The surface this antibody Fv covers on phosphoribosyl-ATP pyrophosphatase is mostly helical. It takes in a helix near the N-terminus, a nearby loop and a later helix, and it mixes charged side chains, mainly acidic, with hydrophobic ones.

Target sequence: MSEFDALLKELYELVRERKDSGMNNSYTAALFKKGRSRIAQKVGEEAVETVIAAMKGDKKELIDESADLMFHLFVLLAEADVTLDEVIYELQKRRMKRDNDRD

Starting design: VH: QVQLVQSGGEVKKPGASVKVSCKASGYTFTDYTISWVRQAPGQGLEWMGWINPGDGDTNYEQKFQGRVTMTTDTSTGTAYMELRSLTSDDTAVYYCARRAYLEKTGTDISAFGVWGQGTTVTVSS VL: DIQLTQSPDSLAVSLGERATINCKSSQSDPENHYLEILIAWYQQKPGQPPKLLIYWASSRFSGVPDRFSGSGSGTDFTLTISSLQAEDVAVYYCQQSTLYSVTFGGGTKVDIK

Backbone model:
């Protein structure tokens, strides 16, 4: 398993742990207490910030905003009880269908 | 049990090289990188780099580029760290370490949960 | 490159009292809310390798007494020992990792007053 795969899984599991913990002294746990509407709003905000960074041509900012977007997406997935594996499986299914259509 | 067992202490002269071994057991050796961390007497922890036994890939801290070589022997489950052109500043305890696994959730984490016992390398004239 | 600044360098605390150790990351973006995944705390006693106490900034590793707690977000992180015991005399290190590198704080020596 690559270090990238391990890091992404670790991030999702941290997010999941914060959902279940009920602690108040982390940003992630506070997001879950605020609820789905606030989490979805953060995803939209980070998506807009990512687009703005891309249009400015600022590579460092684009990397930072992309990381923020991915993080908040994982929070939304966990809040809705969607696993990271389910998302990856959907991507794999679409790739296999695309390959079969070419052949 | 997951274990990392290191080779014994060594005394070296300036300009020599040292090669420290770290024998892994209790897990699939090629599934985890091995990091090397050293600690000079009375000093803090200093990360030196990692090696991935699965593909042989390495990543060395800039300070050690050109002086360190990390290798593995997958048939014995052993990692090696060789440090060349030793000076008295290289006197330290050298540790190998592997990231922790959370059995409750089946999750690998970035923190080091498994450490070797340390190998003391003394460089003196 | 990331730098971790620990404070204080040493502290002495009476048995049963609270010990507090701080770790500050040089990461330039304080809006980076996921730095906690990268933050760990270790205890090291003389002649022994480091022992993992806290991962993900605030999660206790298996077998670690609950008097040890971690907190913090952004770039500022704290290890707290709520009621210091004799066996807690040690040096404590924070760590931040990335995909390609690992940085340790300079260490904090904790002694009994």
């Amino acid at each position: 398993m690559s270090e990238f795969d391990a890091l992404l899984k670790e991030l999702y599991e941290l997010v999941r742990e914060r959902k279940d913990s009920g602690m108040n002294n982390s940003y992630t746990a506070a997001l879950f207490k605020k609820g789905r509407s606030r989490i979805a709003q953060k995803v939209g905000e980070e998506a807009v910030e990512t687009v703005i960074a891309a249009m400015k041509g600022d590579k460092k900012e684009l990397i930072d905003e992309s990381a923020d977007l991915m993080f908040h997406l994982f929070v939304l997935l966990a809040e809705a009880d969607v696993t990271l594996d389910e998302v990856i499986y959907e991507l794999q299914k679409r790739r296999m269908k695309r390959d079969n259509d070419r052949d | 049990q997951v274990q990392l067992v290191q080779s014994g202490g060594e005394v070296k002269k300036p300009g020599a090289s040292v090669k420290v071994s770290c024998k892994a057991s209790g897990y699939t050796f090629t599934d985890y990188t091995i990091s090397w961390v050293r600690q000079a007497p009375g000093q803090g922890l200093e990360w030196m780099g990692w090696i991935n036994p699965g593909d042989g890939d390495t990543n060395y801290e800039q300070k050690f580029q050109g002086r360190v070589t990390m290798t593995t022997d997958t048939s014995t489950g052993t990692a090696y760290m060789e440090l060349r052109s030793l000076t008295s500043d290289d006197t330290a305890v050298y540790y190998c370490a592997r990231r922790a696994y959370l059995e409750k959730t089946g999750t690998d984490i970035s923190a080091f949960g498994v450490w070797g016992q340390g190998t003391t390398v003394t460089v003196s004239s | 490159d990331i730098q971790l600044t620990q404070s204080p360098d040493s502290l002495a605390v009476s048995l049963g009292e609270r010990a507090t150790i701080n770790c500050k990351s040089s990461q330039s973006d304080p809006e980076n809310h996921y730095l906690e995944i990268l933050i760990a705390w270790y205890q090291q006693k003389p002649g022994q390798p480091p022992k993992l106490l806290i991962y993900w900034a605030s999660s206790r590793f298996s077998g670690v007494p609950d008097r040890f707690s971690g907190s913090g977000s952004g770039t500022d992180f704290t290890l707290t020992i709520s009621s210091l015991q004799a066996e807690d005399v040690a040096v404590y290190y924070c760590q931040q990792s990335t995909l390609y590198s690992v940085t340790f704080g300079g260490g904090t020596k904790v002694d009994i007053k």

All structures and changes in binding described here come from computation, and none from experiment. Numbering is sequential along each chain. Residues marked heavy or light are the binder's, and all others are the target's. Each trial edits the best design so far, called the parent.

Q: Light Ser97, in CDR-L3, has no lasting contact with the target. What happens on changing light serine 97 to arginine?

A: Predicted affinity is higher, and this design becomes the parent. Light Arg97 forms a salt bridge with Glu3, probably because its long, positive side chain spans a gap that serine cannot. Elsewhere, light Glu36 gains a hydrogen bond to Ser26, light Asp29 no longer lies near the like charge of Asp64, and light Leu99 leaves Glu3.

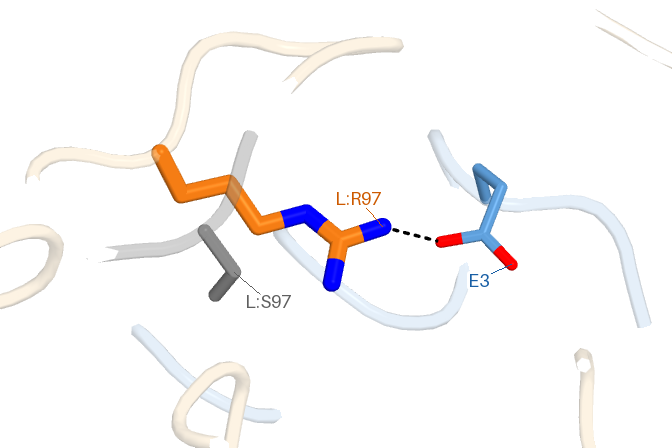
Light serine 97 to arginine beside Glu3, with the old side chain gray, the new one orange and the target blue. The close-ups each come from a single predicted structure, whose polar contacts are dashed; some don't hold up in repeat predictions, and the text doesn't count them.

Q: Light Leu35, in CDR-L1, makes no consistent target contact. How does light leucine 35 to phenylalanine fare?

A: The edit is predicted to be tolerated, without gain, and the parent stays. The ring finds no steady partner either, which may explain the lack of effect.

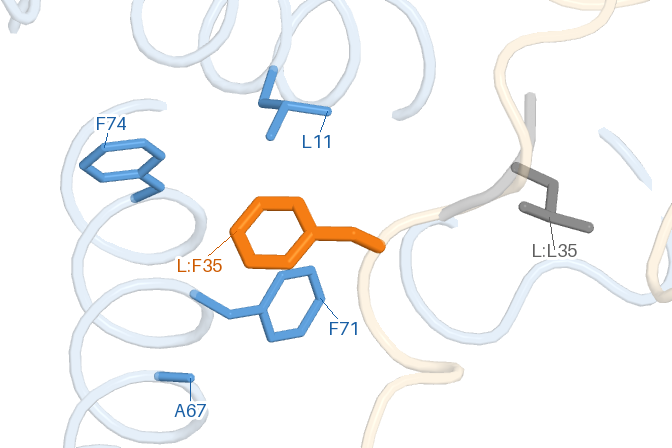
Light leucine 35 to phenylalanine near Leu11, Ala67, Phe71 and Phe74, with the parent overlaid on the variant's pose.

Q: Heavy Thr33, in CDR-H1, rests against Glu3, and light Tyr34, in CDR-L1, against Ala67, Asp68 and Phe71. What follows from heavy threonine 33 to asparagine together with light tyrosine 34 to alanine?

A: The pair is predicted to be damaging and is dropped. Heavy Asn33 hydrogen-bonds to Glu3, but light Ala34 loses touch with the later helix, and light Asp29 is again near Asp64. Removing the ring is a plausible cause, though neither edit is tested alone.

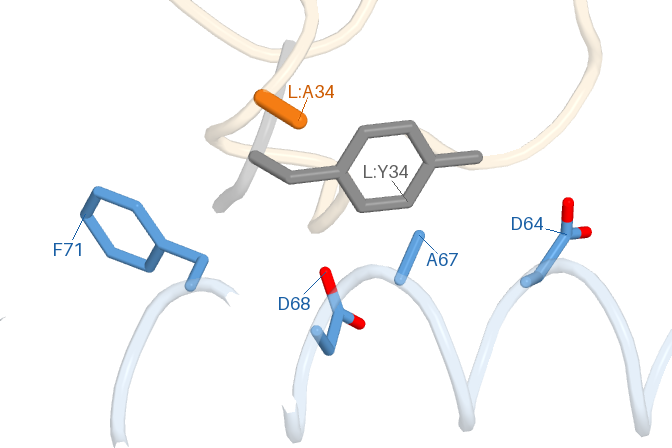
Light tyrosine 34 to alanine, with Asp64, Ala67, Asp68 and Phe71.

Q: Light Leu38, in CDR-L1, only grazes Leu7. What does light leucine 38 to tyrosine do?

A: Predicted affinity is lower, so leucine stays. Tyrosine engages Leu7 no better, while light Asp29 and light Glu31 approach the like charges of Asp64 and Asp68, and light Glu36 loses its bond to Ser26. The bulkier side chain may shift the loop unfavorably.

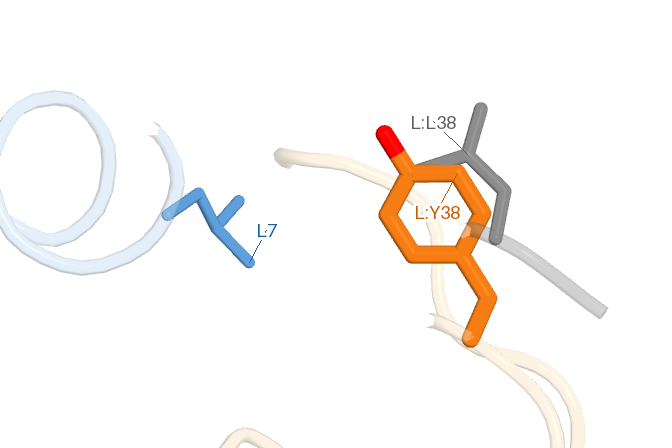
Light leucine 38 to tyrosine beside Leu7.

Q: Light Ile37, in CDR-L1, lies against Glu10, Leu11 and Leu14. What is the effect of light isoleucine 37 to threonine?

A: Predicted affinity is about the same, and the parent stands. The smaller, more polar threonine holds none of those contacts steadily, suggesting that they contribute little.

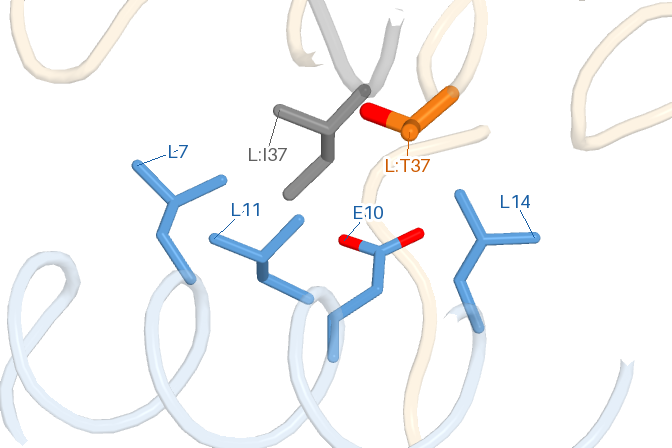
Light isoleucine 37 to threonine among Leu7, Glu10, Leu11 and Leu14.

Q: Heavy Ile109, in CDR-H3, sits against Glu10. What comes of heavy isoleucine 109 to valine?

A: Valine is predicted to be tolerated but is not adopted. It only brushes Glu10, yet its similar branched, nonpolar shape may be enough to suit the site.

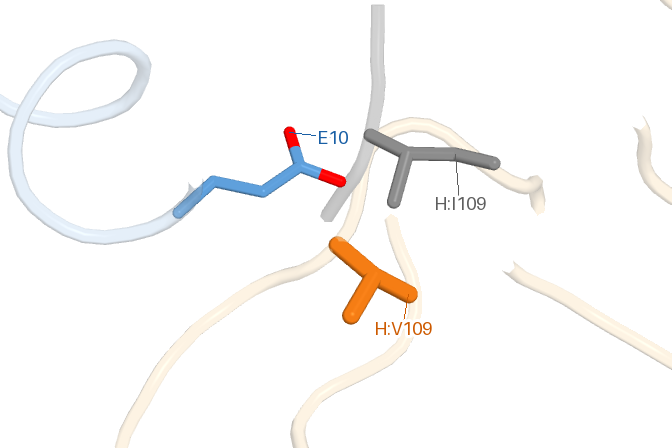
Heavy isoleucine 109 to valine beside Glu10.

Q: Light Ser59, in CDR-L2, has glancing contact with Glu17 and Arg18. How does light serine 59 to tyrosine compare?

A: There is little change in predicted affinity, and the parent is retained. Tyrosine leans on Glu17 and hydrogen-bonds to Arg18, but light Trp56 loses its backbone hydrogen bond to Arg18. The gains and the loss may cancel.

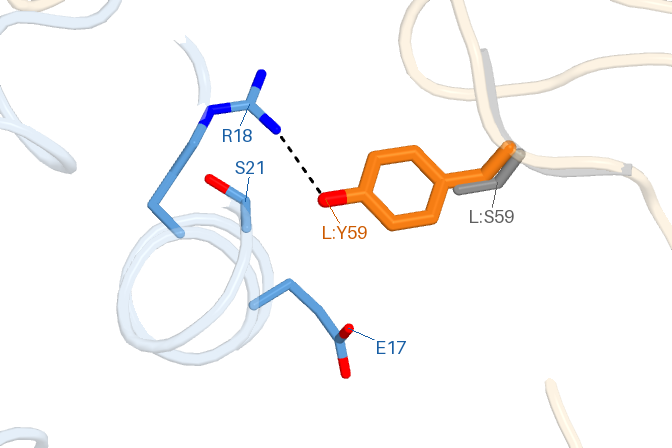
Light serine 59 to tyrosine near Glu17, Arg18 and Ser21, with the parent overlaid on the variant's pose.

Q: Heavy Ile109 contacts Glu10, and light Leu38 just reaches Leu7. What if heavy isoleucine 109 to arginine is combined with light leucine 38 to phenylalanine?

A: The combination is predicted to be severely damaging and is discarded. The variant cannot be placed reliably on the target, so no contacts explain the result. Both side chains grow, and crowding at either site is possible.

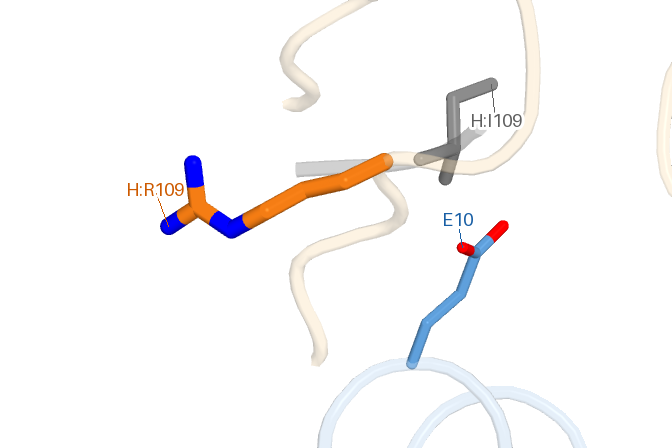
Heavy isoleucine 109 to arginine beside Glu10, with the variant overlaid on the parent's pose.

Q: Light Glu36, in CDR-L1, has a salt bridge with Arg18 and hydrogen bonds to Ser26 and Thr28. What happens with light glutamate 36 to proline?

A: The edit is predicted to be tolerated, leaving the parent as it is. Proline gives up the polar bonds and settles against Leu11 and Leu14, so hydrophobic contact apparently compensates.

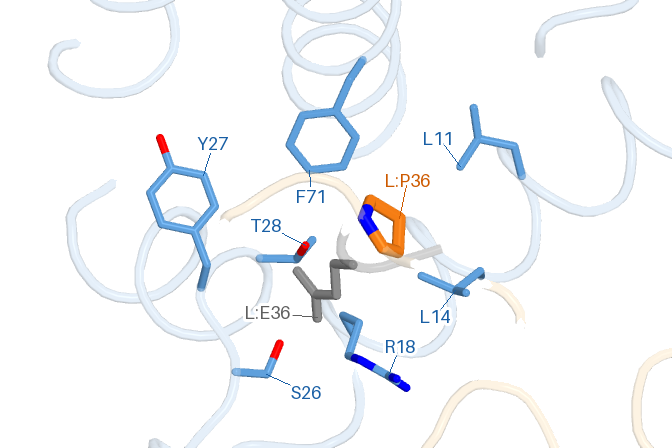
Light glutamate 36 to proline, with surrounding residues including Leu11, Leu14, Arg18, Ser26 and Thr28.

Q: Light Tyr34 meets Ala67, Asp68 and Phe71, while light Ser59 skims Glu17 and Arg18. What results from light tyrosine 34 to histidine plus light serine 59 to lysine?

A: Together they are predicted to be advantageous, and both enter the parent. Light His34 keeps a ring against Phe71, and light Lys59 lies along Glu17 and forms a salt bridge with it. That charge pairing is a plausible contributor, but the trial cannot divide the credit.

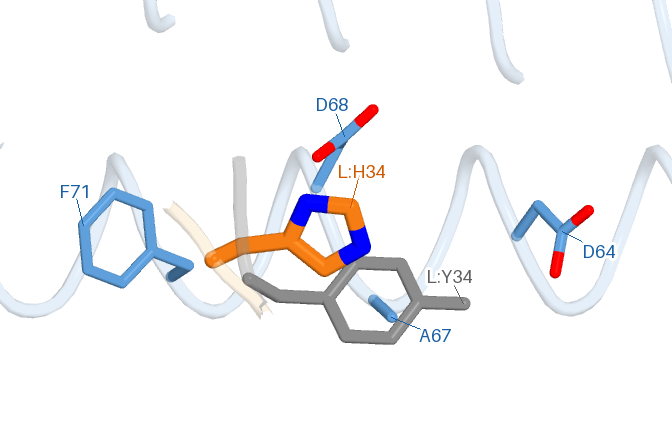
Light tyrosine 34 to histidine, with Asp64, Ala67, Asp68 and Phe71.

Q: In this parent, light Leu99 of CDR-L3 touches Glu3, Phe4 and Leu7. What does light leucine 99 to methionine bring?

A: Predicted affinity holds level, and leucine remains. Methionine loses Glu3 but keeps Phe4 and Leu7, suggesting that either nonpolar side chain serves this patch.

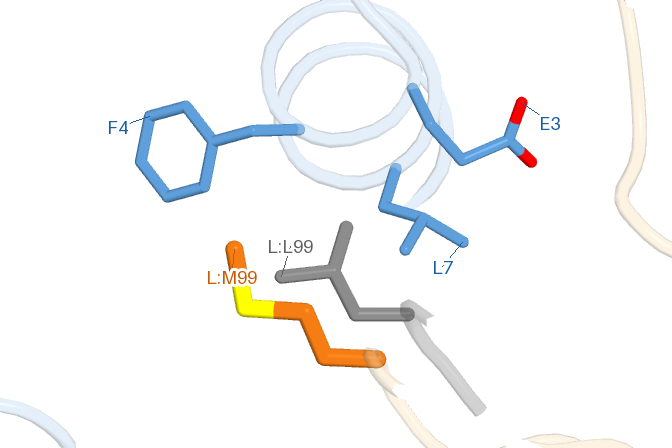
Light leucine 99 to methionine near Glu3, Phe4 and Leu7.

Q: Light Leu35 still lacks a steady target contact. How does light leucine 35 to phenylalanine fare in the current parent?

A: This time predicted affinity is higher, and the edit is kept. The ring nestles among Leu11, Val15, Met70, Phe71 and Phe74, a hydrophobic patch suited to a large aromatic group. Light Leu38 also gains contact with Leu11, and light Ser73, in the framework, hydrogen-bonds to the backbone of Asn25. Only light His34 and light Lys59 distinguish this trial from the earlier attempt, so one or both presumably let the ring settle in, perhaps through the smaller neighbor in the loop.

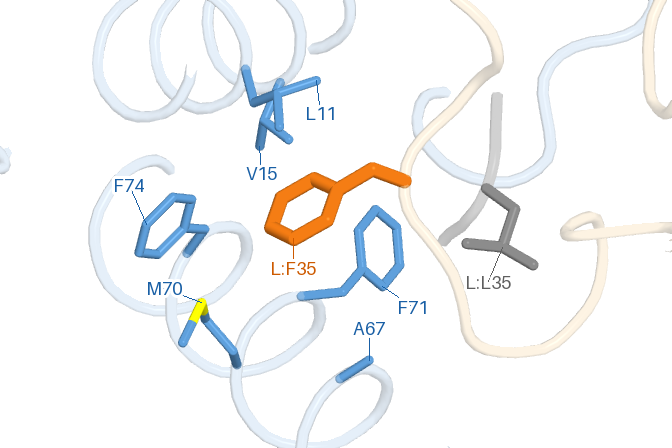
Light leucine 35 to phenylalanine, with Leu11, Val15, Ala67, Met70, Phe71 and Phe74.

Q: Heavy Ile109 continues to rest on Glu10. What is the result of heavy isoleucine 109 to tryptophan?

A: Predicted affinity is far lower, and the edit is rejected. No dependable bound structure emerges, so contacts offer no explanation. Since valine is tolerated here, the large ring may simply not fit.

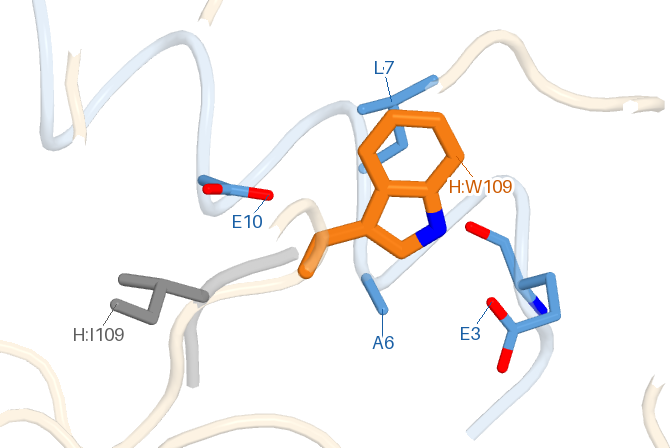
Heavy isoleucine 109 to tryptophan near Glu3, Ala6, Leu7 and Glu10, with the variant overlaid on the parent's pose.

Q: Heavy Ile109 touches Glu10, and light Ser58, in CDR-L2, hydrogen-bonds to Arg18. What about heavy isoleucine 109 to asparagine with light serine 58 to glutamine?

A: The pair is predicted to be strongly damaging, and neither edit is kept. Heavy Asn109 hydrogen-bonds to Glu10, and light Gln58 bonds to Glu17 instead of Arg18. Light His34 gains Tyr27, but light Phe35 loses Val15 and Phe74, and light Leu38 loses Glu10. The new polar bonds probably fail to repay the lost packing, though either edit could be responsible.

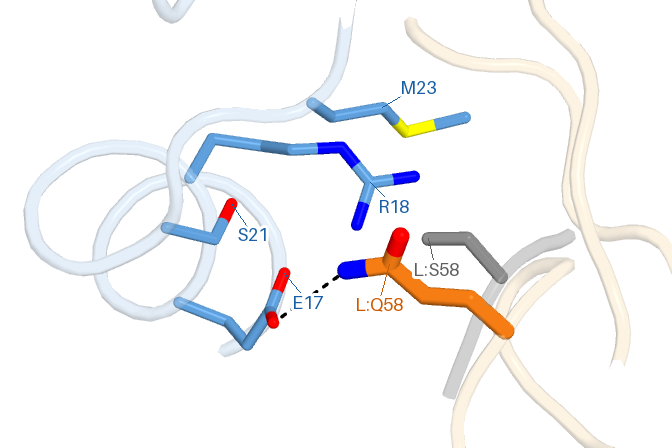
Light serine 58 to glutamine, with Glu17, Arg18, Ser21 and Met23.

The best design overall carries four edits: light tyrosine 34 to histidine, light leucine 35 to phenylalanine, light serine 59 to lysine and light serine 97 to arginine. Its predicted affinity is far higher than the starting design's, with moderate confidence in the modelled interface.

Final design: VH: QVQLVQSGGEVKKPGASVKVSCKASGYTFTDYTISWVRQAPGQGLEWMGWINPGDGDTNYEQKFQGRVTMTTDTSTGTAYMELRSLTSDDTAVYYCARRAYLEKTGTDISAFGVWGQGTTVTVSS VL: DIQLTQSPDSLAVSLGERATINCKSSQSDPENHHFEILIAWYQQKPGQPPKLLIYWASKRFSGVPDRFSGSGSGTDFTLTISSLQAEDVAVYYCQQRTLYSVTFGGGTKVDIK

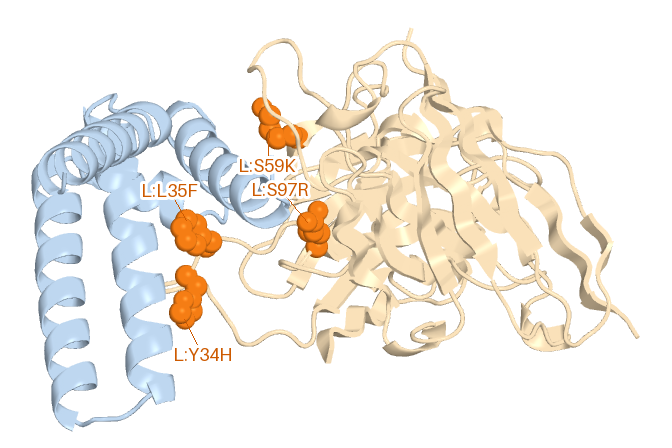
The whole final complex, with the target pale blue, the binder pale orange and side chains that differ from the start as orange spheres.

For this target, the predictions favor hydrophobic packing flanked by complementary charges. Light Phe35 fills the patch between the helices when accompanied by light His34 and light Lys59, with the histidine now touching Asp64 and hydrogen-bonding to Asp68. Positive side chains at light 97 and light 59 pair with Glu3 and Glu17. Light Trp56 spans the early helix, heavy Ser110 and light Ser58 hydrogen-bond to Glu10 and Arg18 respectively, and leucine or methionine at light 99 covers Phe4 and Leu7. Heavy 109 is best kept branched, nonpolar and modest in size, whereas light 36 accepts proline and light 37 accepts threonine.

The predictions argue against tryptophan at heavy 109 and tyrosine at light 38, and probably against bringing acidic residues near Asp64 and Asp68. Paired edits add less certain warnings against arginine or asparagine at heavy 109, asparagine at heavy 33, alanine at light 34, phenylalanine at light 38 and glutamine at light 58.